# Side-chain swaps in a minibinder against extracellular matrix protein 1-like

The target is extracellular matrix protein 1-like from Cyprinodon, possibly a single domain of it.

Target sequence: TKRNSQTPVQVPFPPAVPHAGNINAICQNSHCRQRYPPSYFPRSGVSHLRRRGTAINRLESWYSLCCSSFSAEEEKLCCLQQAWKQALTRFCVEEFSTMTLAYNCCENTGEDRWRCFIGRLEKPDYSCVPGYTAPSMASEPGFTYDQSAC

Starting binder sequence: QRFNLVSEEGEREIGRIAYRQLRAVVGDAGLRRAFADEDEDITEDNLTWRSARRAYEKLSSSDKSEYQRRLRREFRKLL

Folding the sequences together gives this model.
């Protein structure tokens, strides 16, 4: 019964850093958080939003892996934080390859980069999108969990 | 075993790739011209996103396109 109205695509970004206060939301609400398959976007004109969506899809895949792999909160949180950093690093490498105007946090390195992302206004708390069920998405390869870095 | 893109080593490797691909496009003389206005000598060990973008902006349209193509190819191998 739907309509023909057009709504501009949006990709809330950056994702909030995992911490003790949001770990339960991250793991419990995965099924109802937005995903960004290629069909989510118009065919052209939004490549910057596609890259953000790709980063979110990757992050969600890796969050699911962390949530299912560990029961201890400390190990789970460490895994989630590594996933967050690695997904944003891959996002920044893709931004760099465009050699155009890039997401400005990516111009920083090391802790300054993370501080920049953390200081951005982000969507809150990993809550559910009301009425939404996330589609099945392919598992994302390339996550490297390093226990010794915890 | 695994390459960690999050580390300082990962950042330096990204810079090295970007440097080497720029050299492949413009040659050693082109690199000297591209970095002539930088405050320090640019090498493959200290190239940053900002210095790479400044060099990129000096390139001809065809060199810009080739550099982008090379970067996407090489970074795809890392990712």
């Amino acid at each position: 019964t739907k309509r023909n109205s057009q709504t501009p695509v949006q990709v809330p970004f950056p994702p909030a850093v995992p911490h003790a206060g949001n770990i339960n939301a991250i793991c419990q609400n995965s099924h109802c958080r937005q995903r960004y398959p290629p069909s989510y976007f118009p065919r052209s004109g939004v490549s910057h939003l596609r890259r953000r969506g790709t980063a979110i899809n990757r992050l969600e895949s890796w969050y699911s892996l962390c949530c299912s792999s560990f029961s201890a909160e400390e190990e789970k949180l460490c895994c989630l934080q590594q996933a967050w950093k690695q997904a944003l690093t891959r996002f920044c490498v893709e931004e760099f390859s465009t050699m155009t105007l890039a997401y400005n946090c990516c111009e920083n390195t090391g802790e300054d980069r993370w501080r920049c992302f953390i200081g951005r206004l982000e969507k809150p708390d990993y809550s559910c999108v009301p009425g939404y069920t996330a589609p099945s998405m392919a598992s994302e390869p390339g996550f490297t969990y390093d226990q010794s870095a915890c | 075993q695994r390459f960690n893109l999050v580390s300082e080593e990962g950042e330096r490797e990204i810079g090295r790739i970007a440097y080497r691909q720029l050299r492949a496009v413009v040659g050693d003389a082109g690199l000297r011209r591209a970095f002539a206005d930088e405050d320090e000598d640019i090498t493959e060990d200290n190239l940053t996103w900002r210095s790479a973008r400044r060099a990129y902006e000096k390139l001809s349209s065809s060199d810009k396109s080739e550099y982008q193509r090379r970067l996407r190819r090489e970074f795809r191998k890392l990712l």

All structures and binding effects here, however plausible, are computed predictions and have not been measured.

## Variant 1

How is the binder's Trp49→Ile/Ala52→Leu expected to bind relative to the reference, the best design so far (here, the starting binder)?

Result: Predicted binding is greatly impaired, so the starting binder remains the reference. In a binder loop, Trp49 lies against the target's Phe96, Ala102 and Glu107, whereas the smaller Ile no longer reaches Ala102. In helix 3, Leu52 keeps alanine's contact with Phe96 and adds target Met99. Lost aromatic surface or crowding near Phe96 could each be responsible.

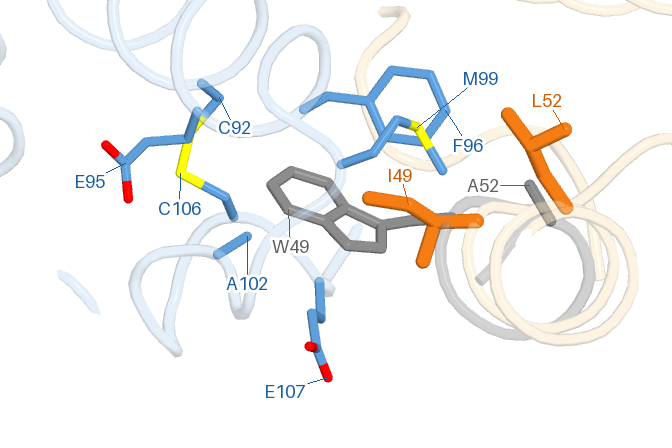
Trp49→Ile/Ala52→Leu near target Phe96, Met99, Ala102 and Glu107, with old side chains in gray, new ones in orange and target residues in blue. Only one of the repeated predictions is pictured each time, with dashes for its possible hydrogen bonds; the discussion ignores those that don't recur across predictions.

## Variant 2

Is Arg50→Lys/Arg53→Met predicted to bind tighter, looser or the same?

Result: About the same in the prediction, and the reference stays. Both of these helix 3 arginines form salt bridges with target Glu107, and Arg53 also hydrogen-bonds to the backbone of target Thr100. Lys50 merely touches Glu107, while Met53 settles against the target's Met99, Thr100 and Leu101. The new nonpolar contact may offset the lost polar bonds.

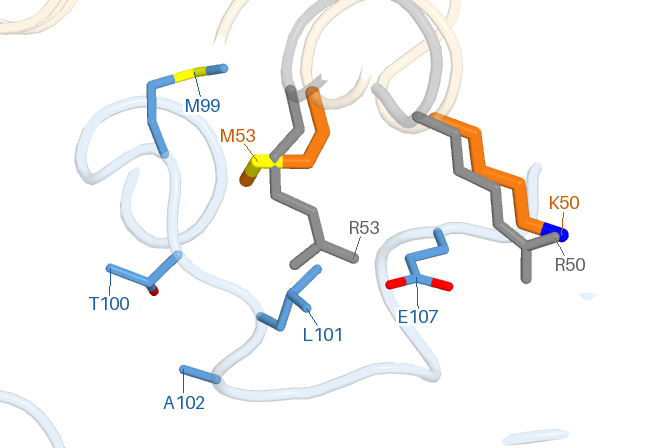
Arg50→Lys/Arg53→Met with target Met99, Thr100, Leu101 and Glu107.

## Variant 3

True or false: Glu11→Arg/Ala52→Met is predicted to favor binding.

Result: False; it is predicted to disfavor binding and is dropped. Glu11, in helix 1, pairs with target Arg113, but an arginine brings the same charge as that partner and only grazes target Gly110. Met52 contacts target Met99 instead of Phe96, and the binder's Ile14 and Ala18 lose Phe96 too. Both the broken salt bridge and the poorer cover of this ring are plausible costs.

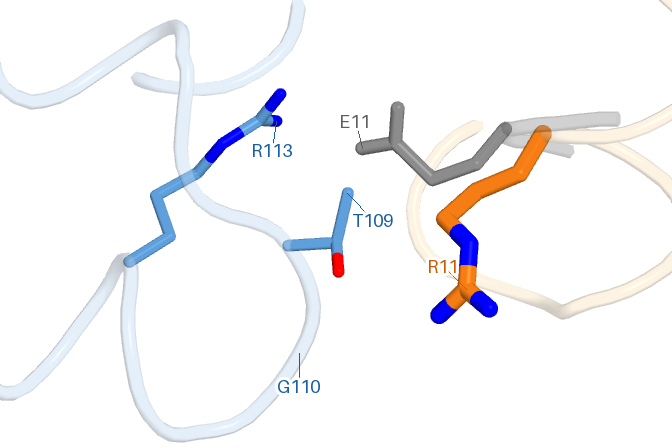
Glu11→Arg with target Thr109, Gly110 and Arg113.

## Variant 4

Does Arg72→Glu leave predicted binding unchanged?

Result: No, predicted binding goes down, and the reference stays. Arg72, in helix 4, only brushes the target's Ser97 and Thr98, and Glu72 still brushes Ser97. So small a change in contacts does not explain the result. One possibility is that negative charge is unwelcome near a target helix that carries Glu94 and Glu95.

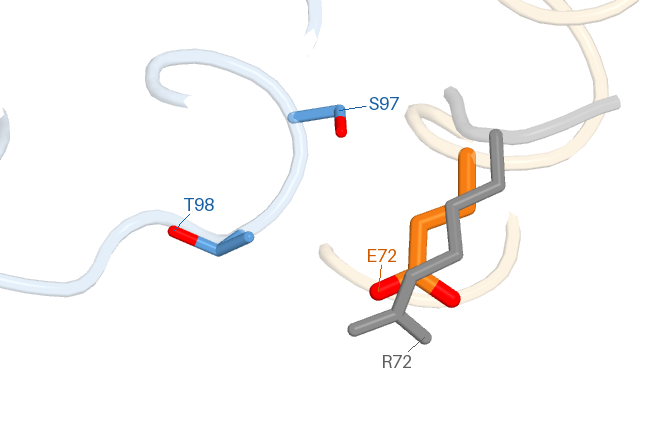
Arg72→Glu with target Ser97 and Thr98.

## Variant 5

What is the expected binding outcome of Arg50→Tyr/Tyr56→Asn?

Result: Binding is expected to be impaired, so neither swap is kept. Tyr50 lies against target Glu107 and hydrogen-bonds to it, replacing a charged pairing with a neutral one, and binder Trp49 loses its contact with that glutamate. In helix 3, Asn56 still meets target Met99, but a small polar amide probably covers a methionine less well than a tyrosine ring does.

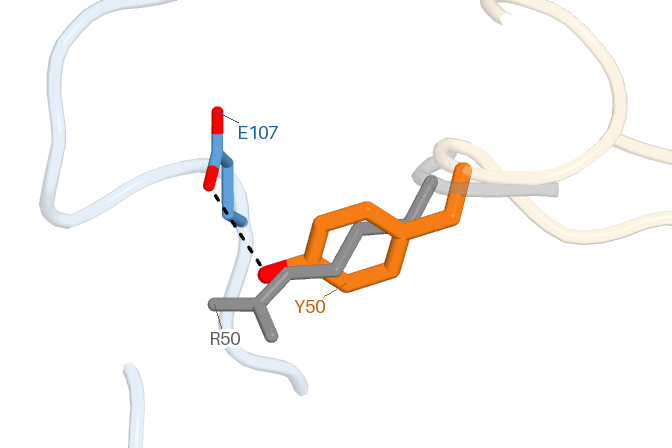
Arg50→Tyr with target Glu107.

## Variant 6

Give a verdict on Val6→Ile/Gln68→Met: tighter, looser or the same predicted binding?

Result: Much looser in the prediction, and the pair is discarded. In the binder's N-terminal loop, Ile6 keeps valine's contacts with target Lys85 and Gln86 and adds Thr89 and Trp114. In helix 4, Met68 stays beside target Met99 but cannot make glutamine's hydrogen bond to the Thr98 backbone.

Binder Ile14 also loses target Val93, and binder Leu71 loses Ser97. Extra contact at the edge may come at the expense of the central fit.

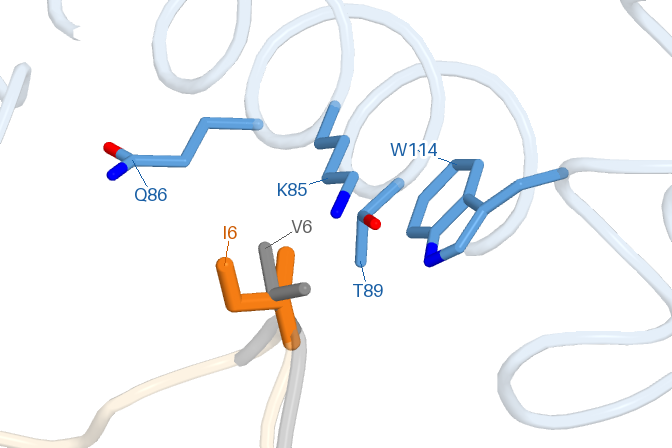
Val6→Ile with target Lys85, Gln86, Thr89 and Trp114.

## Variant 7

True or false: relative to the reference, Trp49→Phe/Glu57→Arg would be expected to favor binding.

Result: True; predicted binding improves, and this becomes the reference. Phe49 retains tryptophan's contacts with the target's Phe96, Ala102 and Glu107 and adds Cys106, suggesting that the smaller ring fits well. Glu57, in helix 3, grazes target Met99, while Arg57 has no lasting contact.

Elsewhere, binder Arg50 gains a hydrogen bond to target Asn108, and binder Tyr56 reaches Thr100. Binder Glu11 trades its Arg113 salt bridge for a hydrogen bond to the Gly110 backbone. The gain cannot be assigned to either swap alone.

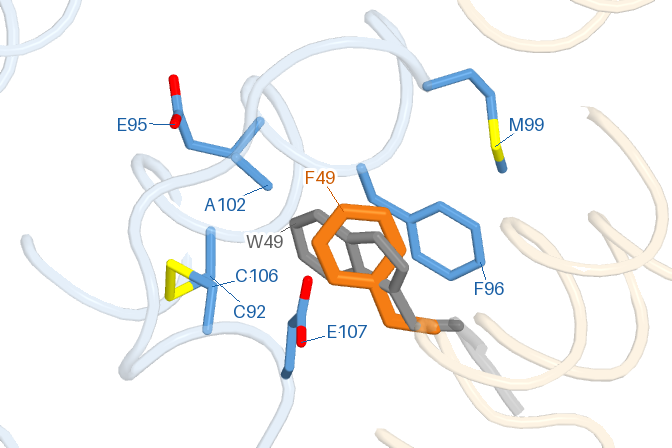
Trp49→Phe with target Phe96, Ala102, Cys106 and Glu107.

## Variant 8

Is predicted binding unchanged by Phe75→Met/Leu78→Lys?

Result: No, predicted binding falls sharply, and the reference stays. Phe75, in helix 4, covers the target's Val93, Phe96 and Ser97, whereas Met75 misses Phe96. Leu78 is only in light contact with target Arg90, and Lys78 has no steady partner. Binder Glu11 regains its salt bridge to Arg113, among other shifts, without rescuing the variant. Losing the contact between aromatic rings is a plausible cost.

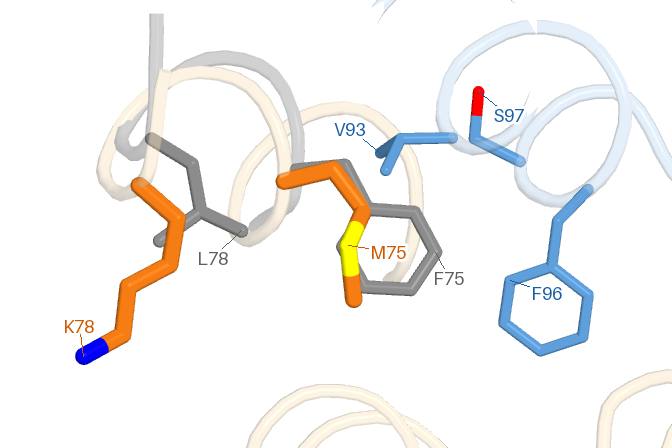
Phe75→Met/Leu78→Lys with target Val93, Phe96 and Ser97.

## Variant 9

Report the expected binding outcome of Gln68→Arg.

Result: Binding is expected to improve, and Arg68 joins Phe49 and Arg57 in the new reference. Glutamine's hydrogen bond to the target's Thr98 backbone gives way to a longer side chain lying along Thr98 and Met99. Binder Arg53 gains a hydrogen bond to the Thr100 backbone but leaves Met99, and binder Tyr56 leaves Thr100.

This lone swap earns the credit, and it shows that the Thr98 hydrogen bond is dispensable in the model. Arginine's reach, its charge or both may help.

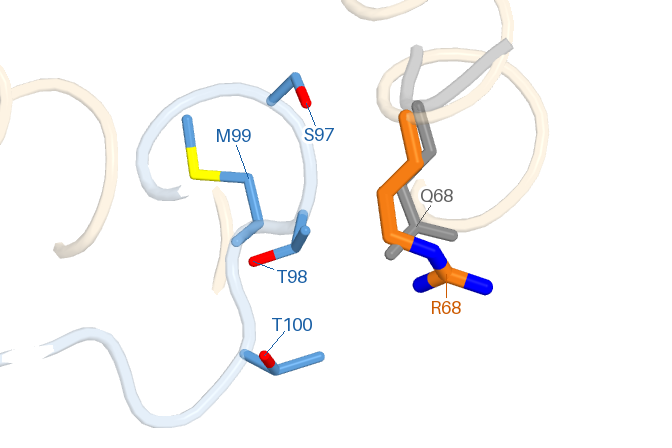
Gln68→Arg with target Ser97, Thr98, Met99 and Thr100.

## Variant 10

Is Arg68→Lys/Leu71→Ile modelled as tighter, looser or the same?

Result: Modelled binding is looser, so Arg68 and Leu71 stay. Lys68 keeps the positive charge and the contacts with target Thr98 and Met99, and even hydrogen-bonds to the Thr98 backbone. In helix 4, Ile71 retains target Phe96 and Ser97 but loses leucine's contact with Met99. Binder Ile14 also leaves Phe96. Isoleucine's branching close to the backbone may fit this spot poorly, though the lysine could share the blame.

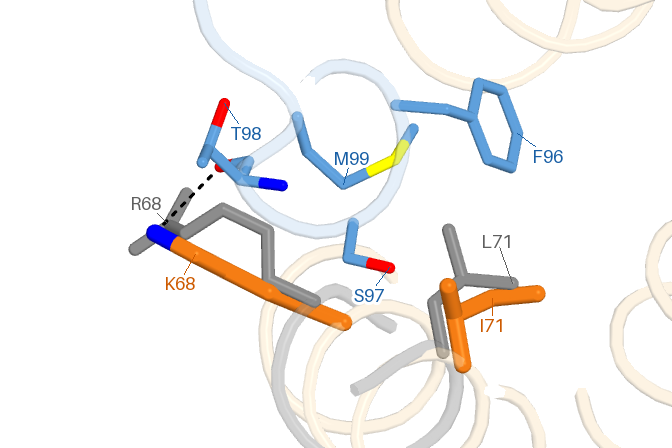
Arg68→Lys/Leu71→Ile with target Phe96, Ser97, Thr98 and Met99.

## Variant 11

True or false: the prediction favors Ala52→Met/Arg53→Asn over the reference.

Result: False; predicted binding is strongly disfavored, and the pair is dropped. Asn53 hydrogen-bonds to target Glu107 but gives up arginine's salt bridge and its bond to the Thr100 backbone. Met52 touches target Phe96 and Met99, while binder Ile14 loses Phe96, as in variant 3. Since variant 2 tolerates losing Arg53, suspicion falls more on the added bulk at position 52.

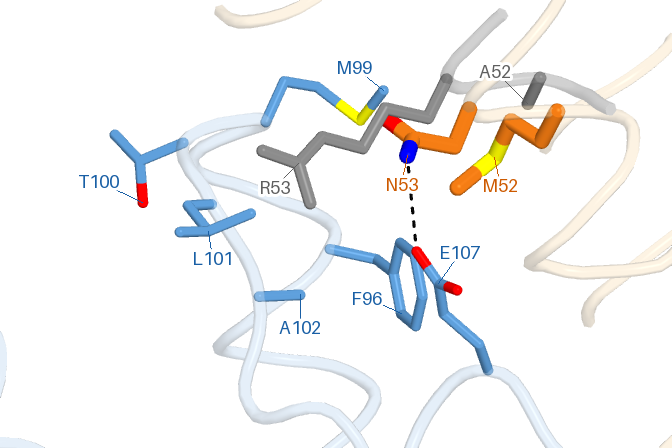
Ala52→Met/Arg53→Asn with target Phe96, Met99, Thr100 and Glu107.

## Variant 12

Does Leu5→Phe/Ile14→Leu leave modelled binding unchanged?

Result: No, modelled binding drops steeply, and the reference stays. Loop residue Leu5 only skims target Thr89, whereas Phe5 spreads over Thr89, Arg90 and Val93. In helix 1, Leu14 keeps isoleucine's contact with Val93 but loses Phe96, and binder Arg50 loses its hydrogen bond to Asn108. Added surface at the rim apparently fails to make up for such losses.

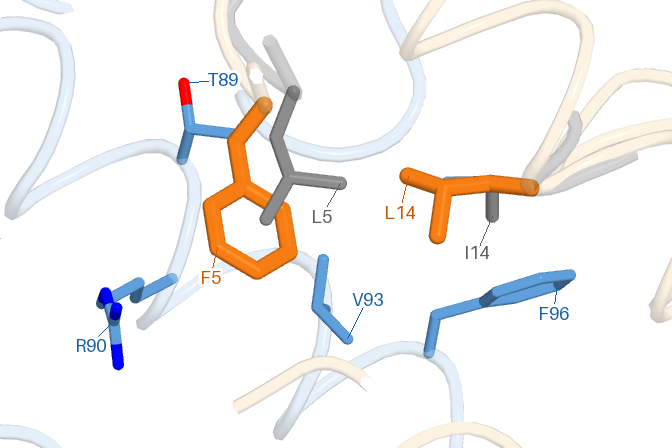
Leu5→Phe/Ile14→Leu with target Thr89, Arg90, Val93 and Phe96.

## Variant 13

How is Arg72→His/Phe75→His expected to bind?

Result: Predicted binding is impaired, and neither histidine is kept. Like the arginine it replaces, His72 just grazes target Ser97. His75 still meets the target's Val93 and Phe96 and now hydrogen-bonds to Ser97. A smaller, more polar ring probably suits this hydrophobic patch less well, and removing the positive charge at position 72 may also matter.

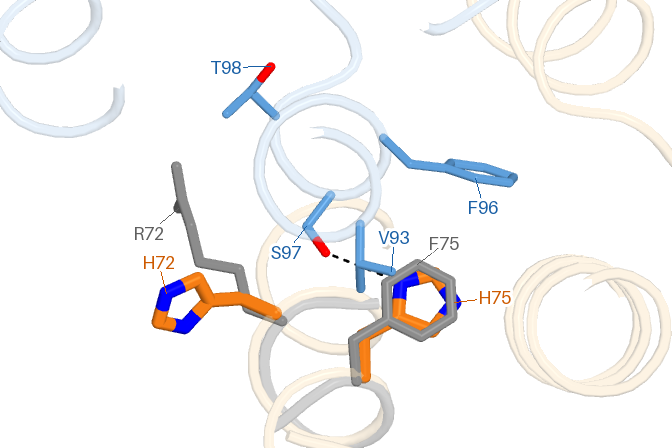
Arg72→His/Phe75→His with target Val93, Phe96, Ser97 and Thr98.

## Variant 14

Give a verdict on the predicted binding of Phe49→Arg/Arg53→Pro: tighter, looser or the same?

Result: Tighter in the prediction, and both swaps enter the reference. Arg49 gives up phenylalanine's contacts with the target's Glu95, Ala102, Cys106 and Glu107, but stays against Phe96 and hydrogen-bonds to the Cys92 backbone. It also sits near target Arg113, a potentially repulsive neighbor. Pro53 loses arginine's bonds to Thr100 and Glu107 and only brushes Phe96 and Met99.

Binder Glu11 recovers its salt bridge to Arg113, while binder Arg68 leaves Thr98. The new backbone hydrogen bond may help, and proline might stiffen the early part of helix 3, but the contacts do not fully explain the gain.

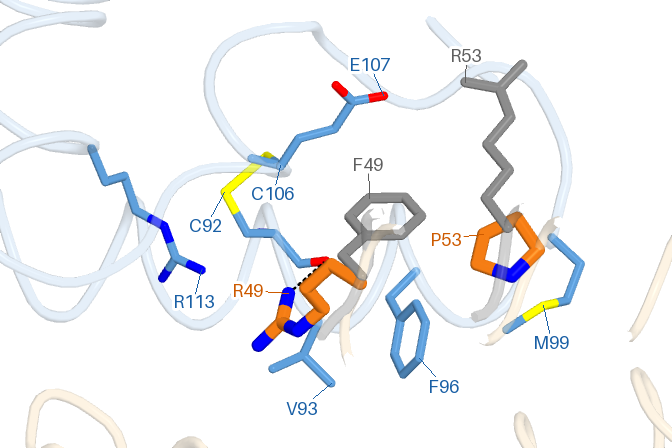
Phe49→Arg/Arg53→Pro with target Cys92, Phe96, Met99, Glu107 and Arg113.

## Variant 15

True or false: Ala52→Met/Phe75→Met would favor binding in the model.

Result: False; modelled binding is far weaker, and the reference stays. In the reference, Ala52 fits against target Phe96 and Met99, and Phe75 covers Val93, Phe96 and Ser97. The variant cannot be placed reliably on the target, so its contacts are unknown. Changing two neighbors of Phe96 at once may spoil the fit around that ring.

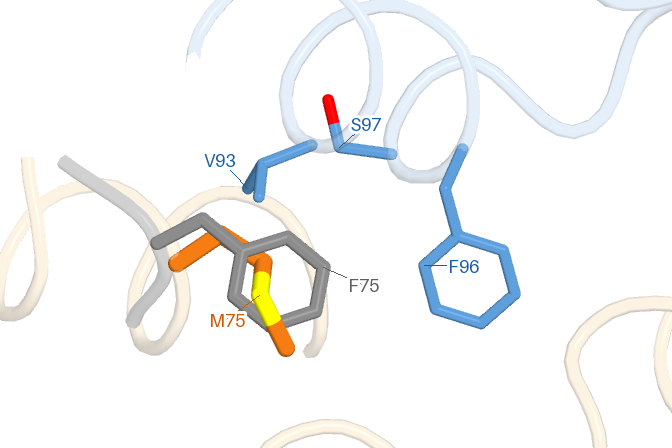
Phe75→Met with target Val93, Phe96 and Ser97.

## Variant 16

Is binding expected to be unchanged by Glu11→Leu/Tyr56→Val?

Result: No, it is expected to fall greatly, and the pair is discarded. Glu11 touches target Thr109 and forms a salt bridge with Arg113, which leucine cannot do. Tyr56 rests against target Met99, and valine is both shorter and less suited to a helix. No dependable binding arrangement emerges, so these explanations rest on chemistry alone.

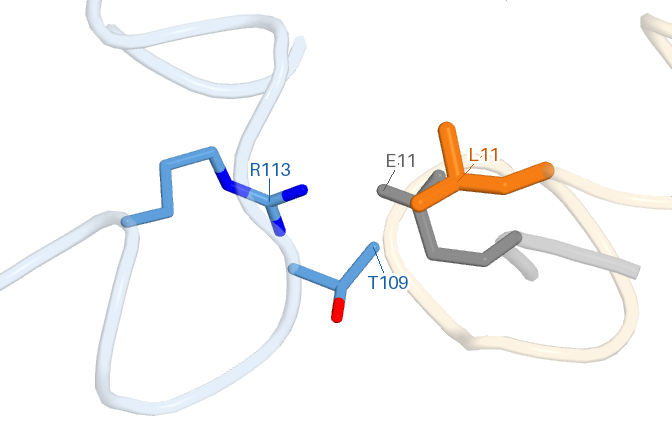
Glu11→Leu with target Thr109 and Arg113.

## Variant 17

Report the predicted outcome of Arg49→Phe/Tyr56→Val.

Result: Predicted binding is severely impaired, and the reference stays. Phenylalanine cannot supply Arg49's side-chain hydrogen bond to the target's Cys92 backbone, and valine removes the ring beside Met99. Again, the binder's position on the target is uncertain. Phe49 serves well in earlier references, and Val56 appears in both this variant and variant 16, making Val56 the stronger suspect.

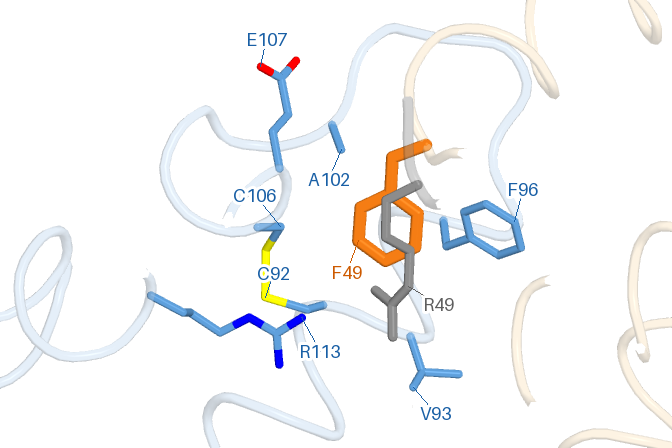
Arg49→Phe with target Cys92, Phe96, Glu107 and Arg113.

## Variant 18

Is Arg49→Asn/Phe75→Met predicted to be tighter, looser or the same?

Result: Far looser in the prediction, and neither swap is kept. Asn49 touches target Phe96 and Glu107 and hydrogen-bonds to the backbone of Cys106 instead of Cys92. Binder Arg50 exchanges its Glu107 salt bridge for a bond to that residue's backbone, and binder Ile14 loses Val93.

Met75 keeps phenylalanine's partners, Val93, Phe96 and Ser97. Yet every variant carrying it fares much worse, which suggests that a flexible chain is a poor substitute for the ring even when it reaches the same residues.

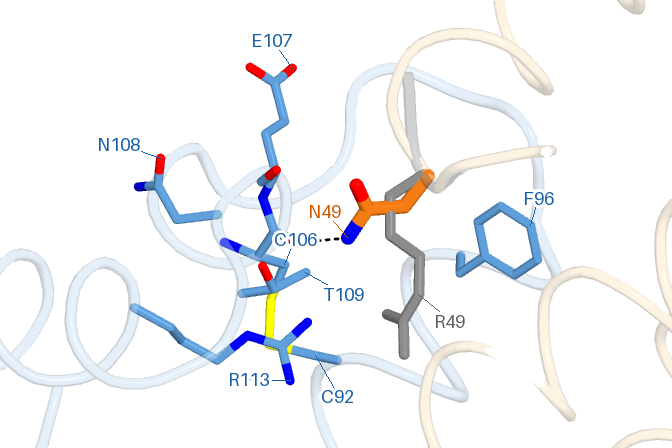
Arg49→Asn with target Cys92, Phe96, Cys106 and Glu107.

## The best design

Variant 14 is the best overall, carrying Trp49→Arg/Arg53→Pro/Glu57→Arg/Gln68→Arg relative to the start. It is predicted to bind far better than the starting binder, and its interface is modelled with confidence.

Final binder sequence: QRFNLVSEEGEREIGRIAYRQLRAVVGDAGLRRAFADEDEDITEDNLTRRSAPRAYRKLSSSDKSEYRRRLRREFRKLL

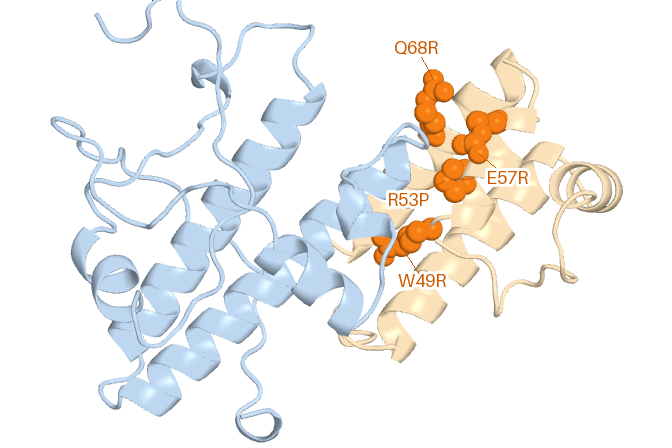
The final complex, with the target in pale blue, the binder in pale orange and the side chains that differ from the start as orange spheres.

## What this target wants from a binder

The predictions favor a close, largely hydrophobic fit around the target's Val93, Phe96, Ser97 and Met99. Binder Ile14, Ala18, Ala52 and Phe75 surround Phe96, while Tyr56, Tyr67 and Leu71 help cover Met99. The preferred pattern is a small residue at 52, aromatic rings at 56 and 75, isoleucine at 14 and leucine at 71. Most swaps come in pairs, so these individual preferences are inferences.

Around this core, the best model pairs binder Glu11 with target Arg113 and binder Arg50 with target Glu107. Binder Val6 meets Gln86, and the backbone of binder Leu79 hydrogen-bonds to Arg90. Position 49 does well with phenylalanine or, alongside Pro53, with an arginine that covers Phe96 and reaches the Cys92 backbone. Position 53 needs no salt bridge. Single swaps favor arginine over glutamine at 68 and over glutamate at 72, although neither position makes a substantial contact in the best model.

The predictions argue against bulk at 52, methionine or histidine at 75, small side chains at 56, loss of the acid at 11 and negative charge at 72. They also give no reward for larger residues at 5 or 6 in variants that lose contact with Val93 or Phe96.